# Designing a minibinder against 2-pyrone-4,6-dicarboxylic acid hydrolase

The target is 2-pyrone-4,6-dicarboxylic acid hydrolase from Burkholderiales.

Target sequence: MVERARLAEGGGWDCHFHVFDASRYTLAAGSAYQPEDASLAAFRGVCRARGIGRAVLVHPSVYGADHSSYEDALAANGDWLRGVAVVYPDEATTPDARIEHWDLLGTAGTRINRLFPGAPQHPERIVERVKPFGWHVQVLTDIVEDIGLVRRIAARDVPVVVDHFGHHPHAQLLRSAGWQDLIALVREGAAWVKLSAPYRVGAQGPAWPGAQALVDQLVQANPRQLVWGSDWPHPPDHRHPFPAPDQAAIGATIAQWLPDAQLRRQVMELNPLRLYGGTRAAGR

Starting binder sequence: MIEELSEEFVKSLTPKEREQIEKDLKKFLKNPAEYMDGTEGLSEEELVKEHERRIELWLMDPYG

Modelled complex:
Amino acid sequence: MVERARLAEGGGWDCHFHVFDASRYTLAAGSAYQPEDASLAAFRGVCRARGIGRAVLVHPSVYGADHSSYEDALAANGDWLRGVAVVYPDEATTPDARIEHWDLLGTAGTRINRLFPGAPQHPERIVERVKPFGWHVQVLTDIVEDIGLVRRIAARDVPVVVDHFGHHPHAQLLRSAGWQDLIALVREGAAWVKLSAPYRVGAQGPAWPGAQALVDQLVQANPRQLVWGSDWPHPPDHRHPFPAPDQAAIGATIAQWLPDAQLRRQVMELNPLRLYGGTRAAGR
Amino acid sequence: MIEELSEEFVKSLTPKEREQIEKDLKKFLKNPAEYMDGTEGLSEEELVKEHERRIELWLMDPYG
């Protein structure tokens, strides 16, 4: 009866970005820092420069349960945006009717942030709440310590996406049992990995060769389980500052990490369609 | 409990970060398994050390 917003045809996908507007939207109570404004119009300009025609808006944890920014962006942009929300485990905070509304706006999954103070916990309950909608689950966590969560979600027959390579320093990550377990899950098709935010695994730009080593193993394991994301607007680490990533250098990771044209089409177009895409009620 | 965090770590935080982290520490110590695997059998001192590590990772990506 009610239909999901339809995607326009074509284009590569940026599977991870945020927007911030302090004049319109209020951060969750107790947030330690306010992000700088980053408009959707500015993001669209970046997408045009990269040949990106579709993108995934991820609800940032600093907004907590208030999805008004997320809802407004998706409602006006359903022809090129899909979404990942943050569903809380309790009905009072995230009513079932709200999840249904987000599904109609083009939400394809929910994010569990295991690192953010005050983020919702009870991951199994969150999975139970979203599974009936066919949603996937994204996990922002240190997979060296938390690979068991990834396994538990995968065991519930819900696609699980590991954000930002698994958010552990890249050299130590490569040597870890958690990484080997993640590679096995990826090889089996039981987990996905978002190729995004190489600075979050401590790789040094502009080419981020430390992240390249992670990408190479993931591609060897299963290129059908990978998506790319910019992490725009690259919120800074305010305690250990490093230069903001160059937008051209971030865009260059597409060709650097995915040099083969068929591999690049697989990761940038076909995989995101499986995870986020599809028209509903078309021709019916 | 905040006093059990390393002195160098605490000195690196703003007052608002300290407040947020102290609230999180109380939640973490009450139910550590909700936040990470492998906490069964850890002493409070060990849990506080794991909390410091978890918070340092958060501060690398503070907006989510």

All structures and binding outcomes here come from computed models of the complex, not from measurements.

## Along the binder's helices and loops

Round 1. Is the M36G, L59M variant a stronger or weaker binder than the starting design?

Prediction: Weaker. Binder position 36 lies in a loop and 59 in helix 3. Neither design docks reliably, so contacts cannot explain the difference. The start remains the template, the best design so far, on which each round builds.

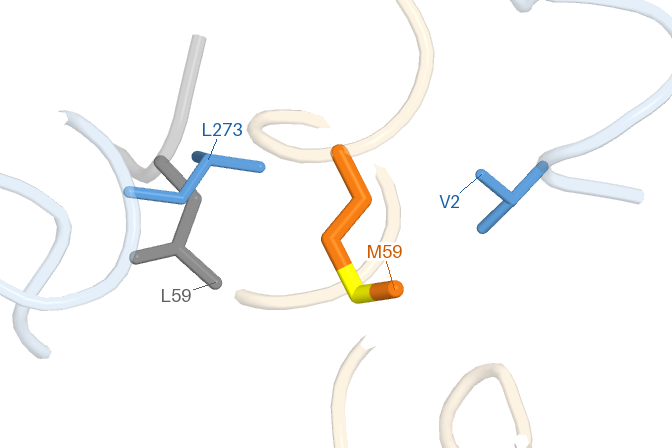
L59M near target V2 and L273, with the old binder laid onto the new pose (old side chain gray, new orange, target residues blue). Each close-up shows one of several predicted models, with close polar atoms joined by dashes; a bond that most other predictions lack is treated as absent in the text.

Round 2. With S12F in helix 1, would the binder hold the target more firmly?

Prediction: No, less firmly. A small hydroxyl side chain gives way to an aromatic ring, but the binder's placement stays uncertain, leaving the cause unclear.

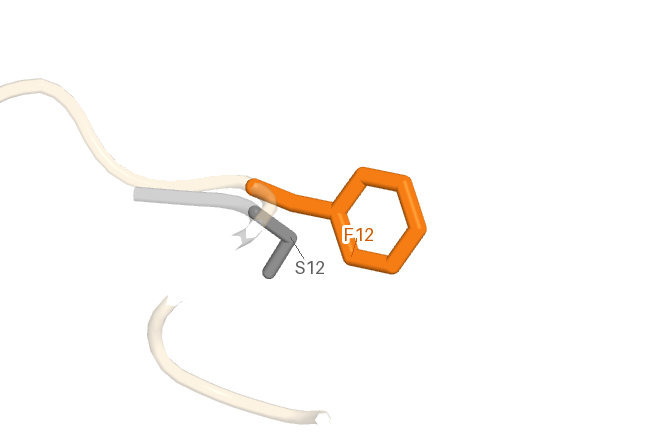
S12F, with the old binder laid onto the new pose and no target residue close enough to draw.

Round 3. Can Q20I in helix 2 be regarded as beneficial for engaging the target?

Prediction: Yes, highly beneficial. The binder now takes a definite position, with I20 against target A32 and P117. These nonpolar residues probably suit isoleucine better than glutamine, whose amide needs hydrogen-bond partners when buried. Q20I joins the template.

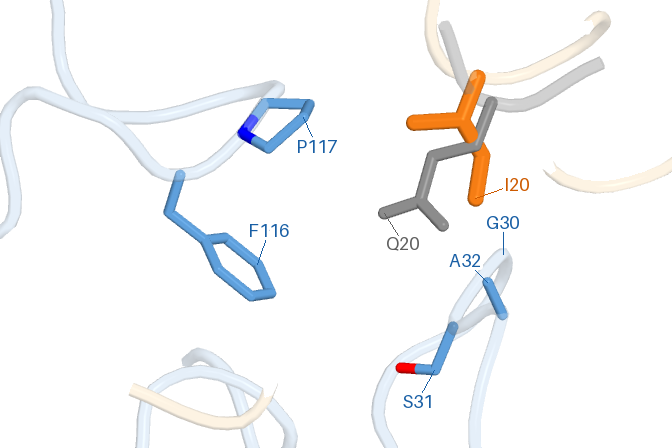
Q20I beside target A32, F116 and P117.

## Helix 3 and the loop beyond it

Round 4. Assume W58I is introduced. Is binding expected to drop?

Prediction: Yes, sharply. Binder W58 nestles among target Y33, L115, F116 and P117, whereas the variant has no reliable placement. Isoleucine is hydrophobic too, but probably too small to span this patch.

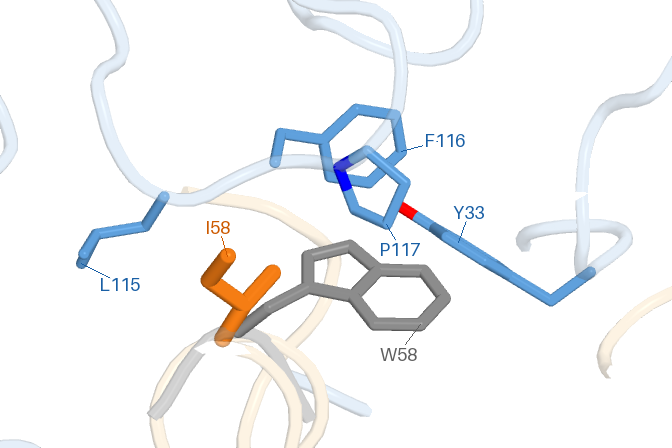
W58I among target Y33, L115, F116 and P117.

Round 5. Is the E56D, M60K variant stronger or weaker than the template?

Prediction: Much weaker. Binder D56 keeps the salt bridge to target R239. K60 keeps a backbone hydrogen bond to target R200 and contact with D237, but loses methionine's packing against R200. A charge may be unwelcome here, although neither substitution is tested alone.

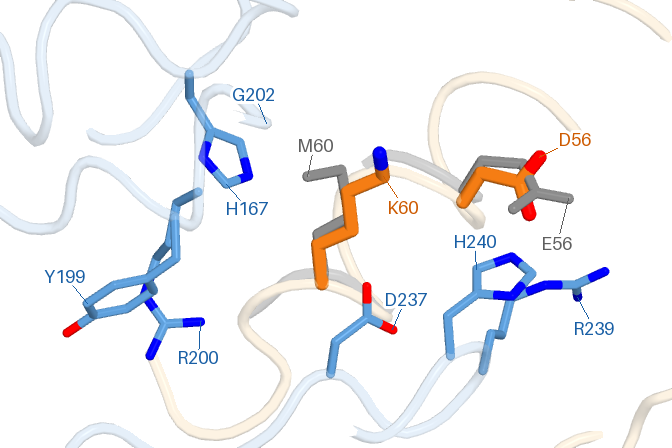
M60K and E56D near target R200, D237 and R239.

Round 6. Would a binder carrying L59E and D61G grip the target more firmly?

Prediction: No, less firmly. Binder L59 lies against target R239 and shares a backbone hydrogen bond with H238, while loop residue D61 forms a salt bridge with target R200. The variant docks differently, and neither new residue makes a lasting contact. Either substitution could be responsible.

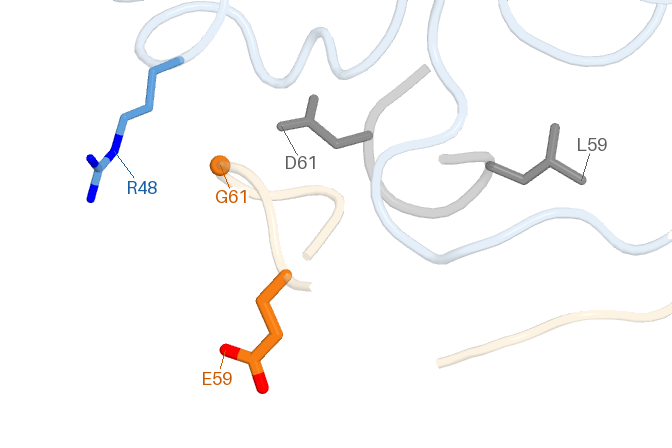
L59E and D61G with target R48, the old binder laid onto the new pose.

Round 7. Does I55M count as beneficial for target engagement?

Prediction: Yes, it is beneficial. Binder I55 only grazes target P117, whereas M55 rests against it. The longer, more flexible side chain probably reaches the proline ring more easily. I55M is carried forward.

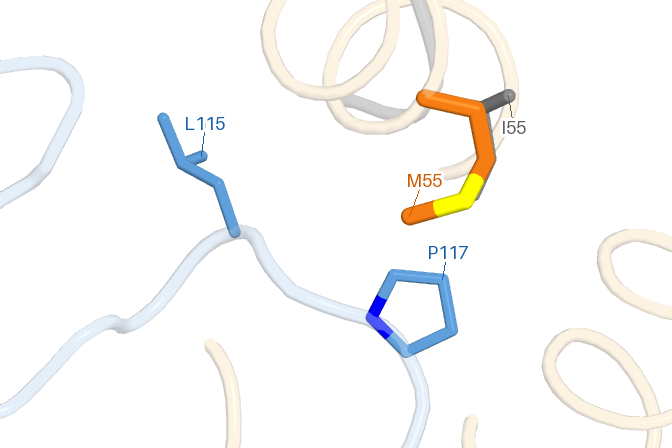
I55M beside target L115 and P117.

Round 8. Suppose W58L is made. Should binding fall?

Prediction: Yes, steeply. Without tryptophan against target Y33, L115, F116 and P117, the model cannot place the binder with confidence. Leucine fares like isoleucine, suggesting that the broad aromatic ring matters beyond simple hydrophobicity.

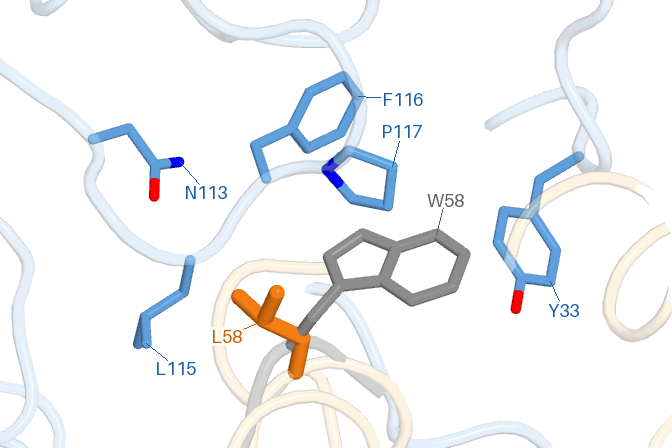
W58L laid onto the earlier pose, among target Y33, L115, F116 and P117.

Round 9. Does L57V make a stronger or weaker binder than the template?

Prediction: Much weaker. Binder L57 contacts target L115, D142 and H167, and its backbone hydrogen-bonds to H167. Valine, one carbon shorter, merely brushes L115 and H167. Elsewhere, binder S12 and R54 lose contacts while K16, E17 and D24 gain polar ones, which apparently cannot make up for leucine's fit.

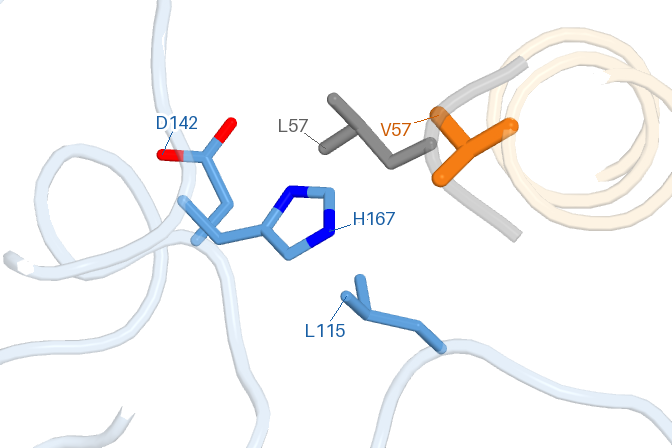
L57V beside target L115, D142 and H167.

Round 10. Given L59K, would the binder hold on more tightly?

Prediction: No, far less tightly. Binder L59 leans on target R239, while the lysine variant finds no dependable position. As with glutamate in round 6, a charged side chain may be a poor replacement for nonpolar packing along this arginine.

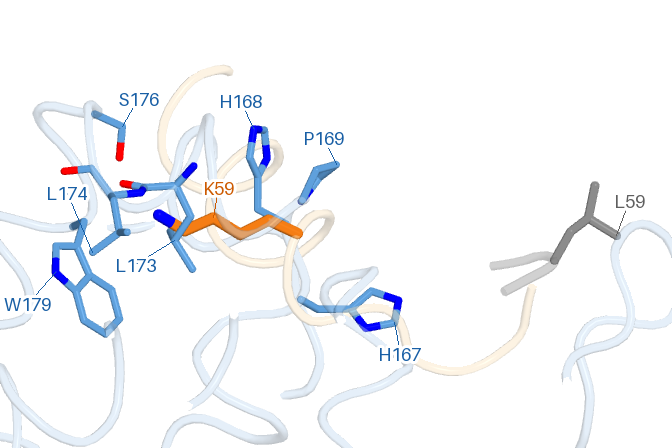
L59K laid onto the earlier pose, with target residues including H167, P169 and W179.

Round 11. Can R53K be considered helpful for engaging the target?

Prediction: No, it is highly detrimental. Binder R53 forms a salt bridge with target E145, but K53 makes no persistent contact. The charge is unchanged, so arginine's reach and forked guanidinium group probably make the difference.

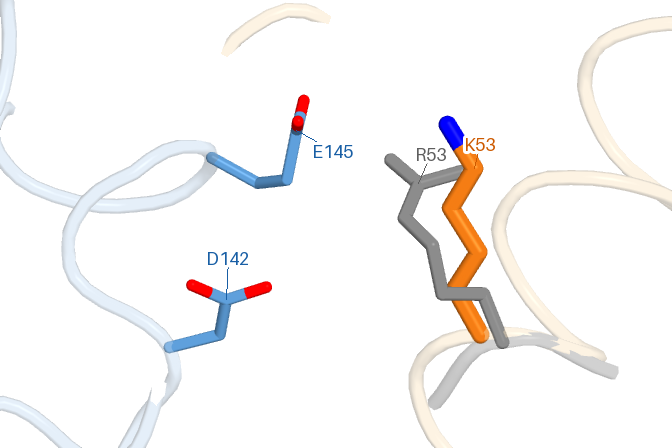
R53K near target D142 and E145.

Round 12. Assume M60E is introduced. Is binding predicted to drop?

Prediction: Yes, greatly. Binder M60 lies along target R200 and hydrogen-bonds to it through the backbone. Glutamate could in principle pair with that arginine, yet the variant has no convincing placement. Variants with either charge here fare badly, suggesting a preference for a nonpolar side chain.

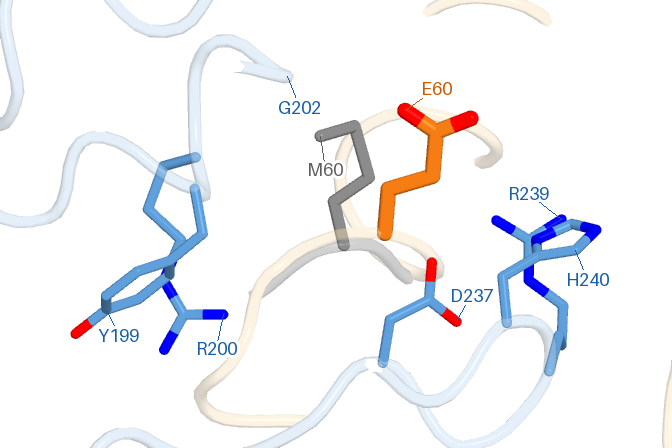
M60E laid onto the earlier pose, near target R200, D237 and R239.

## Around target residues 114 to 146

Round 13. Is the D24S, E50K variant a stronger or weaker binder than the template?

Prediction: Stronger. In binder helix 3, E50 sits near the equally negative target E145, and K50 turns that likely repulsion into a salt bridge. In helix 2, S24 touches target P117 less than D24 does, while binder E34 gains contact with target Q121. The charge reversal is a plausible cause, but it is not isolated. Both substitutions enter the template.

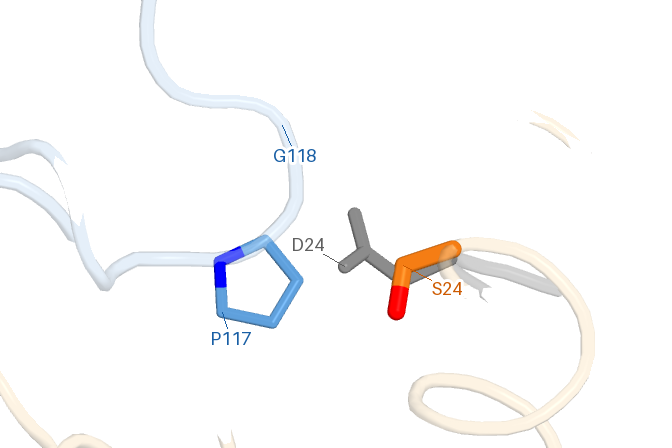
D24S beside target P117 and G118.

Round 14. With R54W in helix 3, would the binder hold the target more firmly?

Prediction: No, much less firmly. W54 keeps arginine's contact with target L115 and its hydrogen bond to the R114 backbone, and adds one to the L115 backbone. However, binder E34 loses its hydrogen bond to target R114 and its packing against H122. The bulky ring may unsettle that loop, since the contacts at position 54 do not explain the loss.

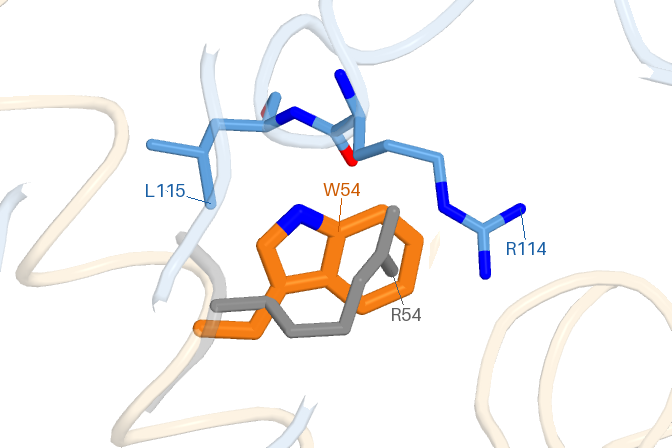
R54W beside target R114 and L115.

Round 15. Can E34D together with L59I be regarded as beneficial?

Prediction: No, the pair is inconsequential. Binder I59 still lies against target R239, consistent with a nonpolar preference there. In the loop, the shorter D34 keeps its backbone hydrogen bond to target R114 but loses Q121 and H122. Binder S12 and M60 also shed contacts, perhaps offset by a new backbone hydrogen bond from D37 to target D146. The template is unchanged.

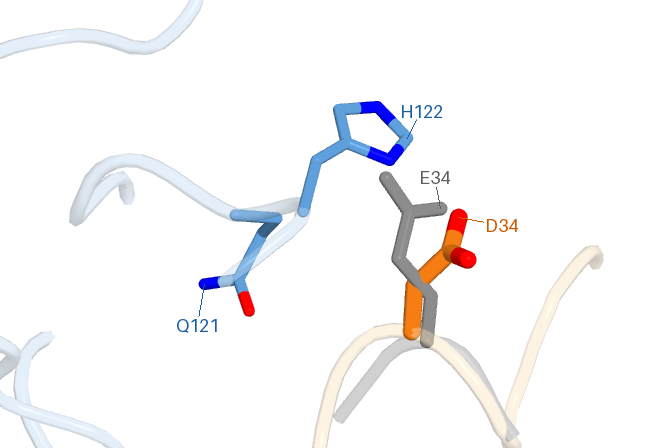
E34D near target Q121 and H122.

## The binder's tail and helix 1

Round 16. Suppose Y63E is placed in the tail. Is binding expected to fall?

Prediction: Yes, by a wide margin. Binder Y63 sits among target F20, Y33, P35, V62, P235, P236 and H238, and hydrogen-bonds to H238. Glutamate retains packing only with P35, V62 and P235, and loses a backbone hydrogen bond to V62. A smaller, charged group probably suits this largely nonpolar pocket poorly.

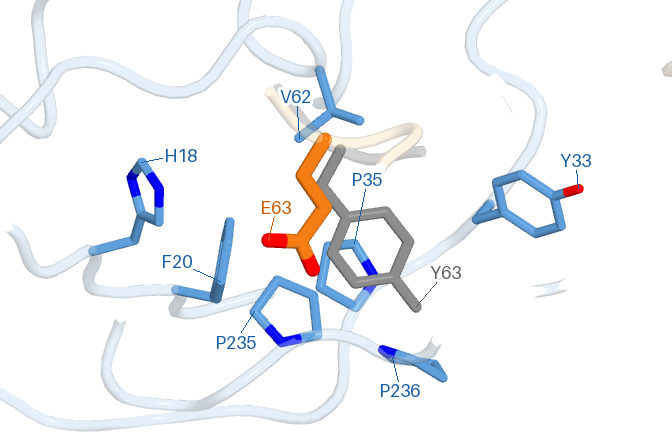
Y63E among target F20, Y33, P35, V62, P235 and P236.

Round 17. Is the S12Q, G64I variant stronger or weaker than the template?

Prediction: Weaker. Binder S12 hydrogen-bonds to target R239, which Q12 does through its backbone instead. G64 makes backbone hydrogen bonds to target S61 and R111, whereas I64 bonds to S61 and N113 and touches H18. Binder Y35 and D37 gain hydrogen bonds, but E56 loses its salt bridge to target R239 and L57 loses target H167. Added bulk may shift the binder, though neither substitution can be singled out.

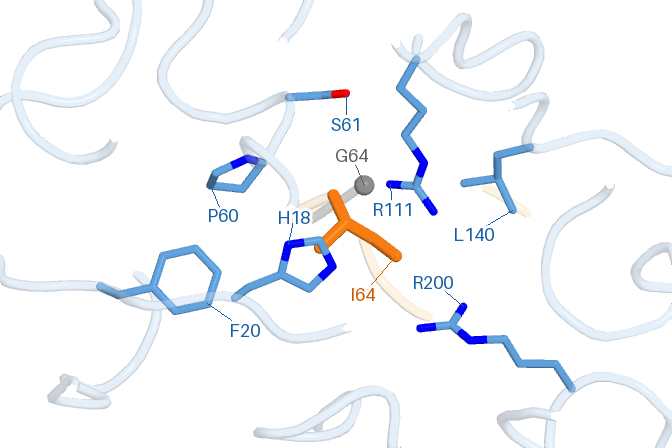
G64I near target H18, S61 and R111.

## The whole interface

The best design carries Q20I, D24S, E50K and I55M. Its interface is confidently modelled, and it is predicted to bind far better than the start.

Final binder sequence: MIEELSEEFVKSLTPKEREIIEKSLKKFLKNPAEYMDGTEGLSEEELVKKHERRMELWLMDPYG

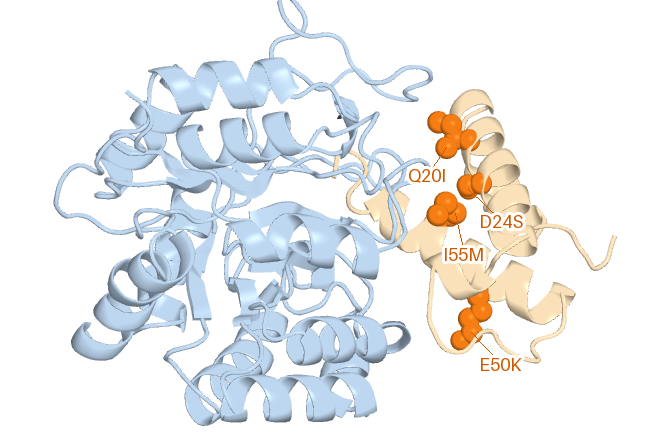
The final complex, with the target pale blue, the binder pale orange and side chains that differ from the start as orange spheres.

The predictions favor a binder with two aromatic anchors: W58 on the target patch of Y33, L115, F116 and P117, and Y63 in the pocket around target F20 and P236. Around them, they favor nonpolar side chains with enough reach: I20 and M55 against target P117, L57 against target L115 and H167, leucine or perhaps isoleucine at 59 along target R239, and M60 along target R200.

Near target E145, the models favor positive charge. Binder position 53 prefers arginine to lysine, although K50 supplies the salt bridge in the final model. Acidic binder E56 and D61 complement target R239 and R200, but their separate contributions are untested.

The predictions argue against shrinking binder positions 57 or 58, placing a charge at 59, 60 or 63, and putting tryptophan at 54. More tentatively, they favor keeping positions 12 and 64 small.